Target, the bacterial CXXX repeat peptide modification system protein: MRNQEDWKACRTCKKHGKKELVGQVTPEERDEIRFLYERKNGLLELSLTLNKLPEQELENSGLYHKLVHDISDISARFQRWWDEKSQTYRWKNVDGGSWEIDFDSCNIFLRQ

Starting nanobody, numbered sequentially along the chain: EVQLVESGGGLVQAGGSLRLSCVASGIIFSKSVLAWYRQPPGNERDWVATILGSATEYADSVKGRFTVSRDNAKNTLYLQMNSLEPEDTATYYCWDLNRDIWGQGTLVTVSS

The predicted pose of the binder on its target:
């Protein structure tokens, strides 16, 4: 099992720290994780929009339940992709570091 | 600094109960999508439960036994675990999906 830094999301990592090229994935693998990433972020943005509505309306409509279900599914698949690929490719890892992907190049970076 | 800290883990006999807590500092939980994940020894991290507002979703393996909840006044996420089985043995993590922040985990060991 990878240490727990290998499944941290990369959005906040891109603000700070040094990054080092540690590997690459195939374009097909990149497309898989790009879809998961974009879907996850879209659902999270929707959650922020829905949080502006009265909770009673959201509960009565079932929108929160569907959203929570979809977020749960996509987020679990997102974390599993990172776990599986890091085991397959065995990218360099350090305590406190995290991996991120550049969708254009398919490169994997380690950010510390 | 923003941190999530889990507590409440320990050793418990099968059939027993535990309540886990995740306390946030430096942020307000109340509008976040929050989740519990667990990592069994030597295995991948698995989704357990998600909460947004009053809406909850659970992995099939824990439905009816685990309850996720939050106390916004205490800025705390809870996981009530009942009817524990040896297969529930894992390190349990909380995740704020909106901020992409994980706690460091709390170990639960369920003995036969």
């Amino acid at each position: 099992m990878r240490n727990q830094e290998d499944w941290k999301a990369c959005r906040t990592c891109k603000k700070h720290g040094k990054k080092e090229l540690v590997g690459q994935v195939t374009p097909e693998e990149r497309d898989e994780i790009r879809f998961l990433y974009e879907r996850k972020n879209g659902l999270l943005e929707l959650s922020l929009t829905l949080n502006k509505l009265p909770e009673q309306e959201l509960e009565n409509s079932g929108l929160y339940h569907k959203l929570v279900h979809d977020i749960s599914d996509i987020s679990a698949r997102f974390q599993r992709w990172w776990d599986e690929k890091s085991q397959t490719y065995r990218w360099k890892n350090v305590d406190g570091g995290s991996w991120e992907i550049d969708f254009d190049s398919c490169n994997i970076f380690l950010r510390q | 600094e923003v941190q999530l800290v889990e507590s409440g883990g320990g050793l418990v006999q099968a059939g027993g109960s535990l309540r886990l807590s995740c306390v946030a500092s430096g942020i307000i939980f109340s509008k976040s999508v929050l989740a519990w994940y667990r990592q069994p020894p030597g295995n991948e991290r698995d989704w357990v439960a998600t909460i947004l507002g009053s809406a909850t979703e659970y992995a099939d393996s824990v439905k009816g036994r685990f309850t996720v909840s939050r106390d916004n006044a205490k800025n705390t996420l809870y996981l009530q675990m009942n009817s524990l089985e040896p297969e529930d043995t894992a390190t349990y993590y909380c995740w704020d999906l909106n901020r992409d922040i994980w706690g460091q985990g709390t170990l639960v060991t369920v003995s036969s």

All structures and effects on binding here are a model's predictions, not measurements.

## Step 1

Q: In the starting design, our first reference, binder Thr50 hydrogen-bonds to target Ser72 and touches Val68, while binder Leu52 rests against target Tyr64 and Val68. Is T50D with L52Q an upgrade or a downgrade?

A: A large predicted downgrade. No reliable pose emerges, perhaps because charged and polar groups suit this hydrophobic patch poorly.

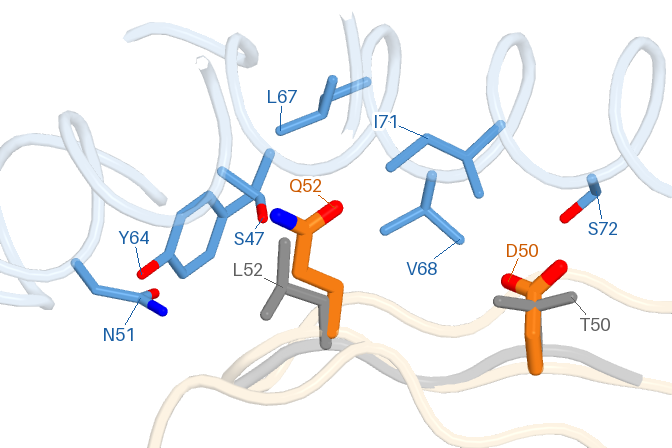
T50D and L52Q overlaid on the reference pose near target Tyr64, Val68 and Ser72, with old side chains gray, new ones orange and target residues blue. Throughout, dashed lines are the polar contacts of just the one model drawn; the text goes by what most predictions agree on, which may be fewer bonds.

## Step 2

Q: Binder Ala55 touches target Tyr64, His65 and Val68; binder Glu57 touches target Val68 and His69. Would A55V and E57D make a stronger or weaker binder?

A: Stronger, by prediction, and this becomes the reference. Val55 keeps alanine's partners, probably filling the space better, while the shorter Asp57 hydrogen-bonds to target His69. Either edit could be responsible.

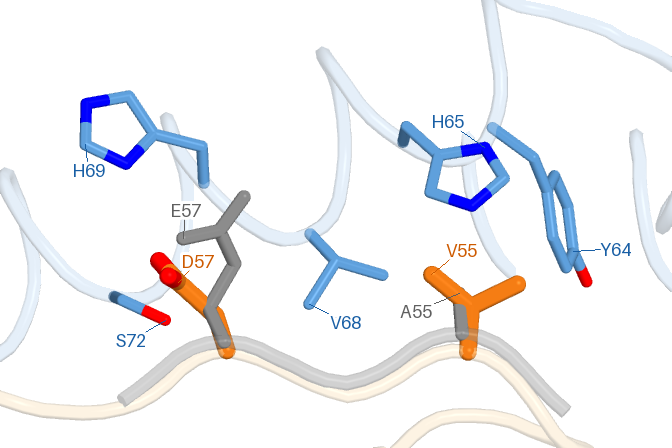
A55V and E57D beside target Tyr64, His65, Val68 and His69.

## Step 3

Q: Binder Asp57 hydrogen-bonds to target His69, and binder Trp95 lies against target Ser75 and Gln79. How do D57F and W95K affect recognition?

A: Predicted recognition suffers greatly. Phe57 touches His69 without bonding, and Lys95 only grazes Gln79. Losing both a hydrogen bond and a broad aromatic surface may explain it.

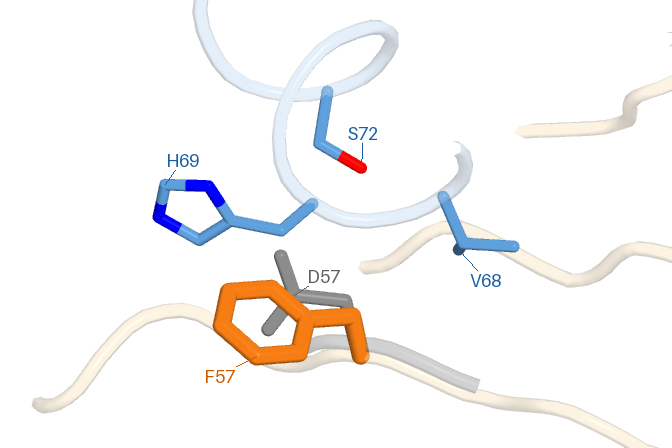
D57F beside target Val68, His69 and Ser72.

## Step 4

Q: Binder Ser54 hydrogen-bonds to target Glu59, binder Val55 contacts target Tyr64, His65 and Val68, and binder Leu97 meets target Leu44. Would S54Y, V55D and L97R give a stronger or weaker candidate?

A: Far weaker, the model suggests. The binder cannot be placed with confidence; plausibly, two hydrophobic contacts tolerate the new charges badly.

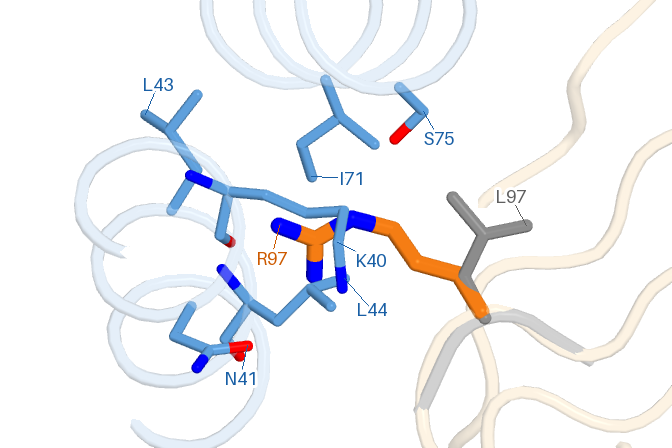
L97R overlaid on the reference pose near target Lys40, Leu44 and Ile71.

## Step 5

Q: Binder Thr50 and Leu52 cover target Tyr64, Val68 and Ser72, and binder Asp100 touches target Cys13. Any binding benefit from T50D, L52D and D100T?

A: None; they are a major predicted liability. The pose is uncertain, though burying two carboxylates beside Val68 would probably be costly.

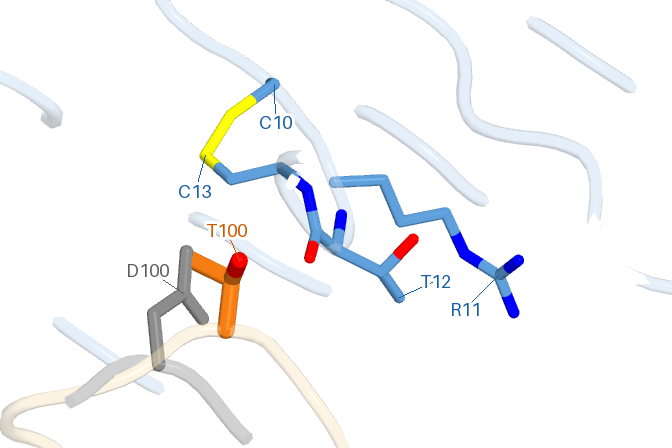
D100T overlaid on the reference pose near target Arg11, Thr12 and Cys13.

## Step 6

Q: Binder Val55 nestles against target Tyr64, His65 and Val68, and binder Asp100 against target Cys13. Are V55W and D100L likely to make the binder stickier?

A: No, much less sticky in the prediction. No dependable pose results. Tryptophan may be too bulky here, though removing the aspartate could also matter.

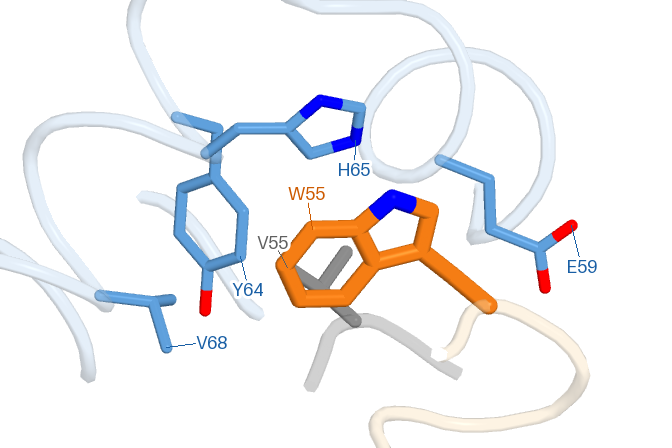
V55W beside target Tyr64, His65 and Val68.

## Step 7

Q: Binder Val33 contacts target Leu44 and Ile71, and binder Asp57 bonds to target His69. Is V33I with D57V an upgrade or a downgrade?

A: A steep computed downgrade. Ile33 merely brushes target Leu44, Ser47 and Ile71, and Val57 touches target Val68 and His69 without a hydrogen bond. Binder Leu97 also loses target Leu44, suggesting a disturbed fit.

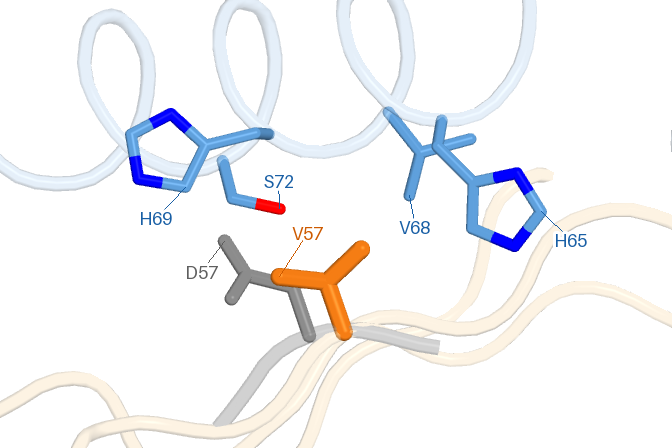
D57V beside target Val68, His69 and Ser72.

## Step 8

Q: Binder Thr50 and Leu52 sit on target Tyr64, Val68 and Ser72, and binder Leu97 on target Leu44. With T50R, L52W and L97A, is the binder stronger or weaker?

A: Much weaker, as modelled, with no convincing pose. Arginine and tryptophan may crowd the target helix, while alanine offers Leu44 less surface.

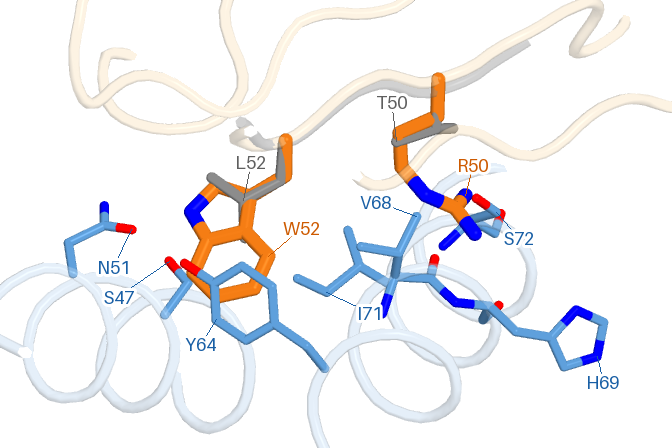
T50R and L52W overlaid on the reference pose near target Tyr64, Val68 and Ser72.

## Step 9

Q: Binder Val55 meets target Tyr64, His65 and Val68, and binder Asp57 bonds to target His69. What do V55L and D57Y do to recognition?

A: It is predicted to suffer badly. Leu55 keeps the same neighbours, while Tyr57 lies against target His69 and Ser72 without bonding. The missing hydrogen bond or the added bulk could be responsible.

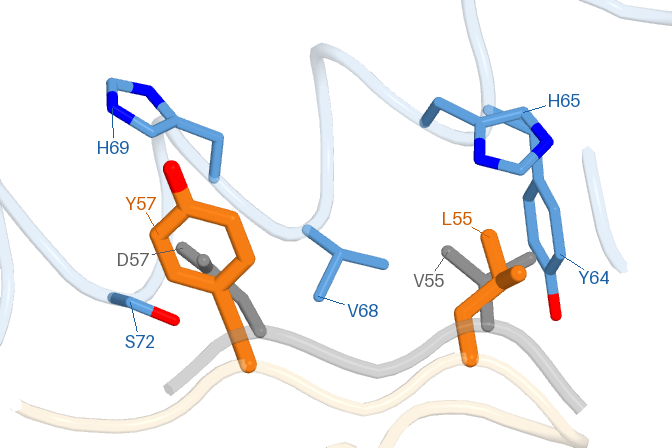
V55L and D57Y beside target Tyr64, His65, His69 and Ser72.

## Step 10

Q: Binder Gly53 has no lasting contact, and binder Ser54 hydrogen-bonds to target Glu59. Would G53N with S54V be a stronger or weaker candidate?

A: Stronger, it seems from the model, and it becomes the reference. Asn53 hydrogen-bonds to target Asn51 and Tyr64, and Val54 leans on Glu59. The new bonds may outweigh those lost, including binder Lys31's backbone bond to target Asn51.

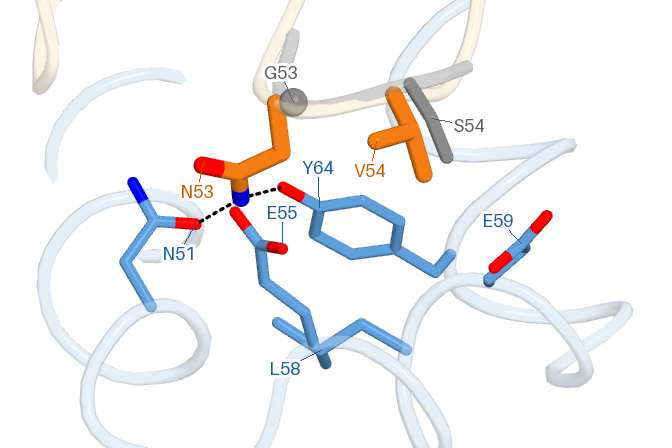
G53N and S54V beside target Asn51, Glu59 and Tyr64.

## Step 11

Q: Binder Asp57 now hydrogen-bonds to target His69 and Ser72, while binder Asp100 grazes target Arg2. Any binding benefit from D57E and D100I?

A: None; a large loss is predicted. Glu57 touches target Val68 and His69 but makes neither bond, and Ile100 meets target Lys40. The binder shifts, and its Val33 leaves target Leu44 and Ile71. Glutamate may be too long to bond as aspartate does.

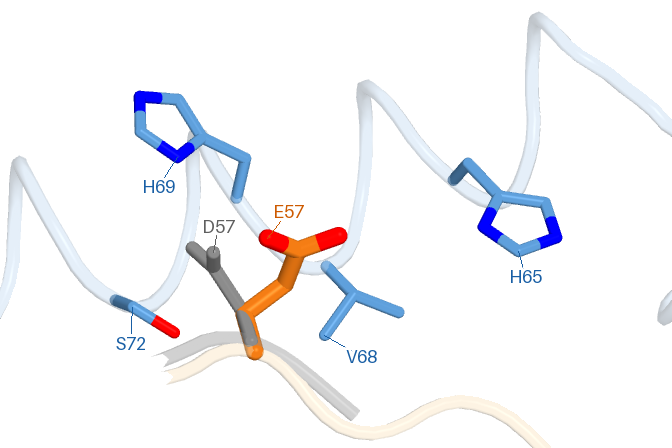
D57E beside target Val68, His69 and Ser72.

## Step 12

Q: Binder Lys31 skims target Leu48 and Asn51, binder Ser32 has no consistent partner, and binder Leu97 touches target Leu44. Are K31D, S32D and L97I likely to make the binder stickier?

A: Yes, it is expected to be stickier, and becomes the reference. Ile97 keeps Leu44, adds target Ser75 and forms a backbone hydrogen bond with target Lys40. Asp31 only skims Asn51 and Asp32 stays free, so isoleucine's fit is a plausible cause, though not an isolated one.

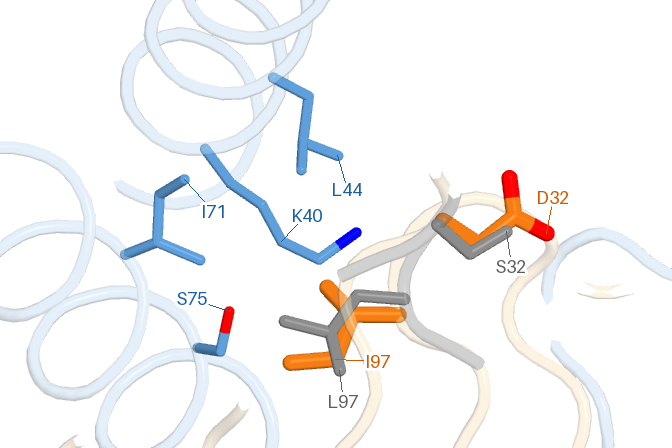
L97I and S32D with target Lys40, Leu44, Ile71 and Ser75.

## Step 13

Q: Binder Val33 rests on target Leu44 and Ile71, and binder Val54 on target Glu55 and Glu59. Is V33M with V54N an upgrade or a downgrade?

A: A severe predicted downgrade. Met33 reaches target Tyr64, Val68 and Ile71, and Asn54 hydrogen-bonds to Glu55. The binder moves, and its Tyr37 and Thr50 lose their bonds to target Ala76 and Ser72. The longer methionine may push it out of register.

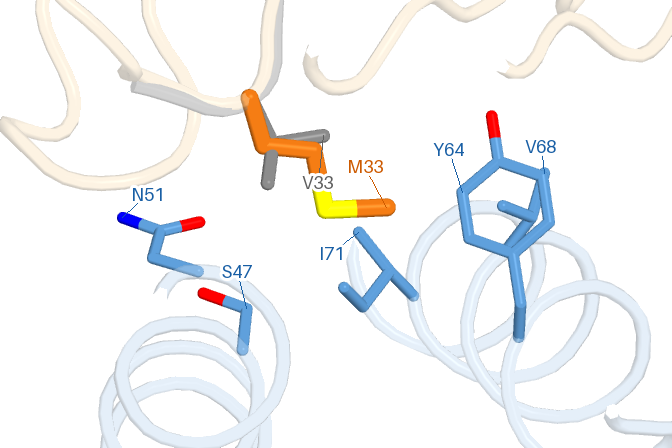
V33M near target Tyr64, Val68 and Ile71, with the reference overlaid on the new pose.

## Step 14

Q: Binder Thr50 bonds to target Ser72, and binder Leu52 contacts target Tyr64 and Val68. Would T50K and L52F make a stronger or weaker binder?

A: Far weaker, by prediction, and without a trustworthy pose. Phenylalanine is still hydrophobic, so extra size or lysine's charge is the likelier problem.

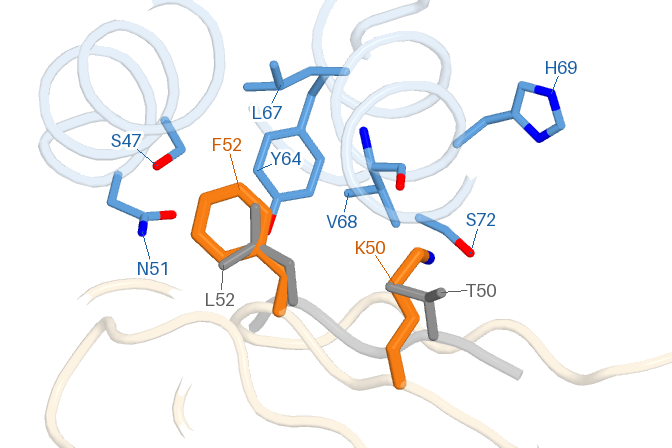
T50K and L52F beside target Tyr64, Val68 and Ser72.

## Step 15

Q: Binder Phe29 makes no regular contact, and binder Asn98 lightly touches target Leu44 and Leu48. How do F29S and N98T affect recognition?

A: Predicted recognition looks essentially the same, so the reference stays. Ser29 has no stable partner and Thr98 just brushes Leu44, suggesting that both positions are peripheral.

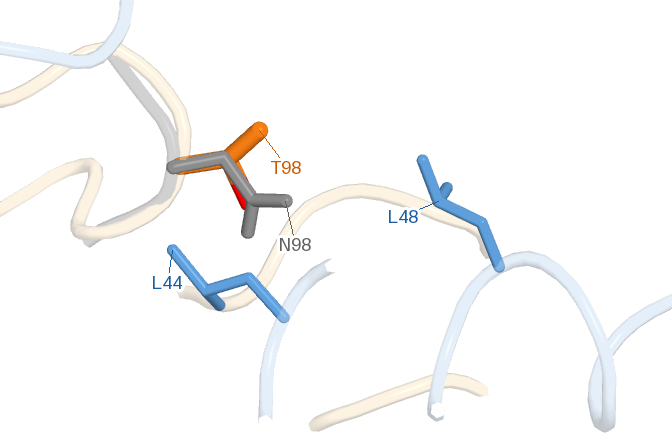
N98T beside target Leu44 and Leu48.

## Step 16

Q: Binder Val55 contacts target Tyr64, His65 and Val68; binder Ile97 contacts target Lys40, Leu44 and Ser75. Would V55Y with I97T be a stronger or weaker candidate?

A: Weaker, the model suggests. Tyr55 adds a hydrogen bond to target Leu58's backbone, but Thr97 loses Ser75. The binder repositions, and its Asn53 and Val54 lose packing contacts, possibly to make room for the tyrosine.

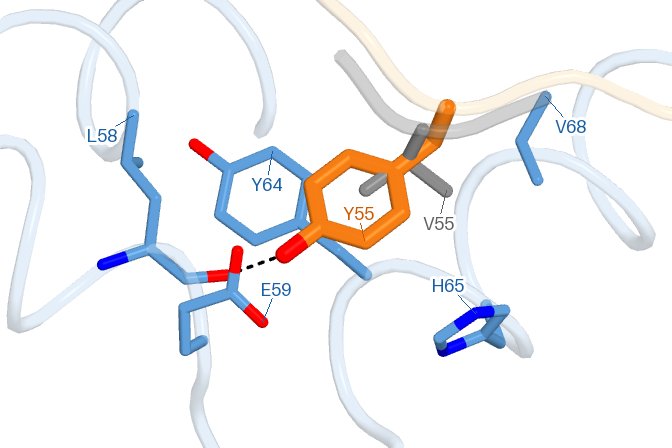
V55Y beside target Leu58, Tyr64, His65 and Val68.

## What the target wants

The best design comes from step 12. It carries K31D, S32D, G53N, S54V, A55V, E57D and L97I, and is predicted to bind far better than the start.

Its sequence: EVQLVESGGGLVQAGGSLRLSCVASGIIFSDDVLAWYRQPPGNERDWVATILNVVTDYADSVKGRFTVSRDNAKNTLYLQMNSLEPEDTATYYCWDINRDIWGQGTLVTVSS

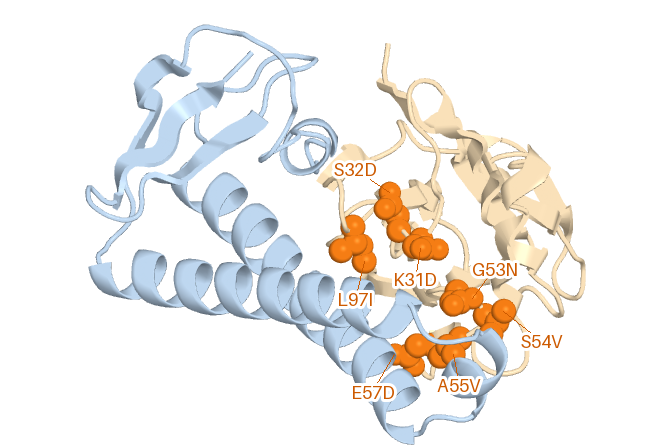
The final complex, with the target pale blue, the binder pale orange and side chains that differ from the start as orange spheres.

The predictions favor modestly sized hydrophobic side chains at the centre: binder Leu52 and Val55 against target Tyr64 and Val68, and binder Val33 and Ile97 around target Leu44. Alongside these they favor short polar residues, with binder Thr50 bonding to target Ser72 and binder Asp57 to target His69 and Ser72. Binder Asn53 and Val54 extend the contact across target Tyr64, Glu55 and Glu59.

Further along, binder Trp95 covers target Lys40, Ser75 and Gln79, and binder Tyr37 bonds to the backbone of target Ala76. Binder Arg45, Asp46 and Asp100 form salt bridges with target Asp83, Arg80 and Arg11, respectively.

Because the edits always come in groups, these preferences are inferences. Within that limit, the predictions disfavor charge or bulk at binder positions 50 and 52, anything larger than valine at 33 or 55, and replacing Asp57 or Trp95.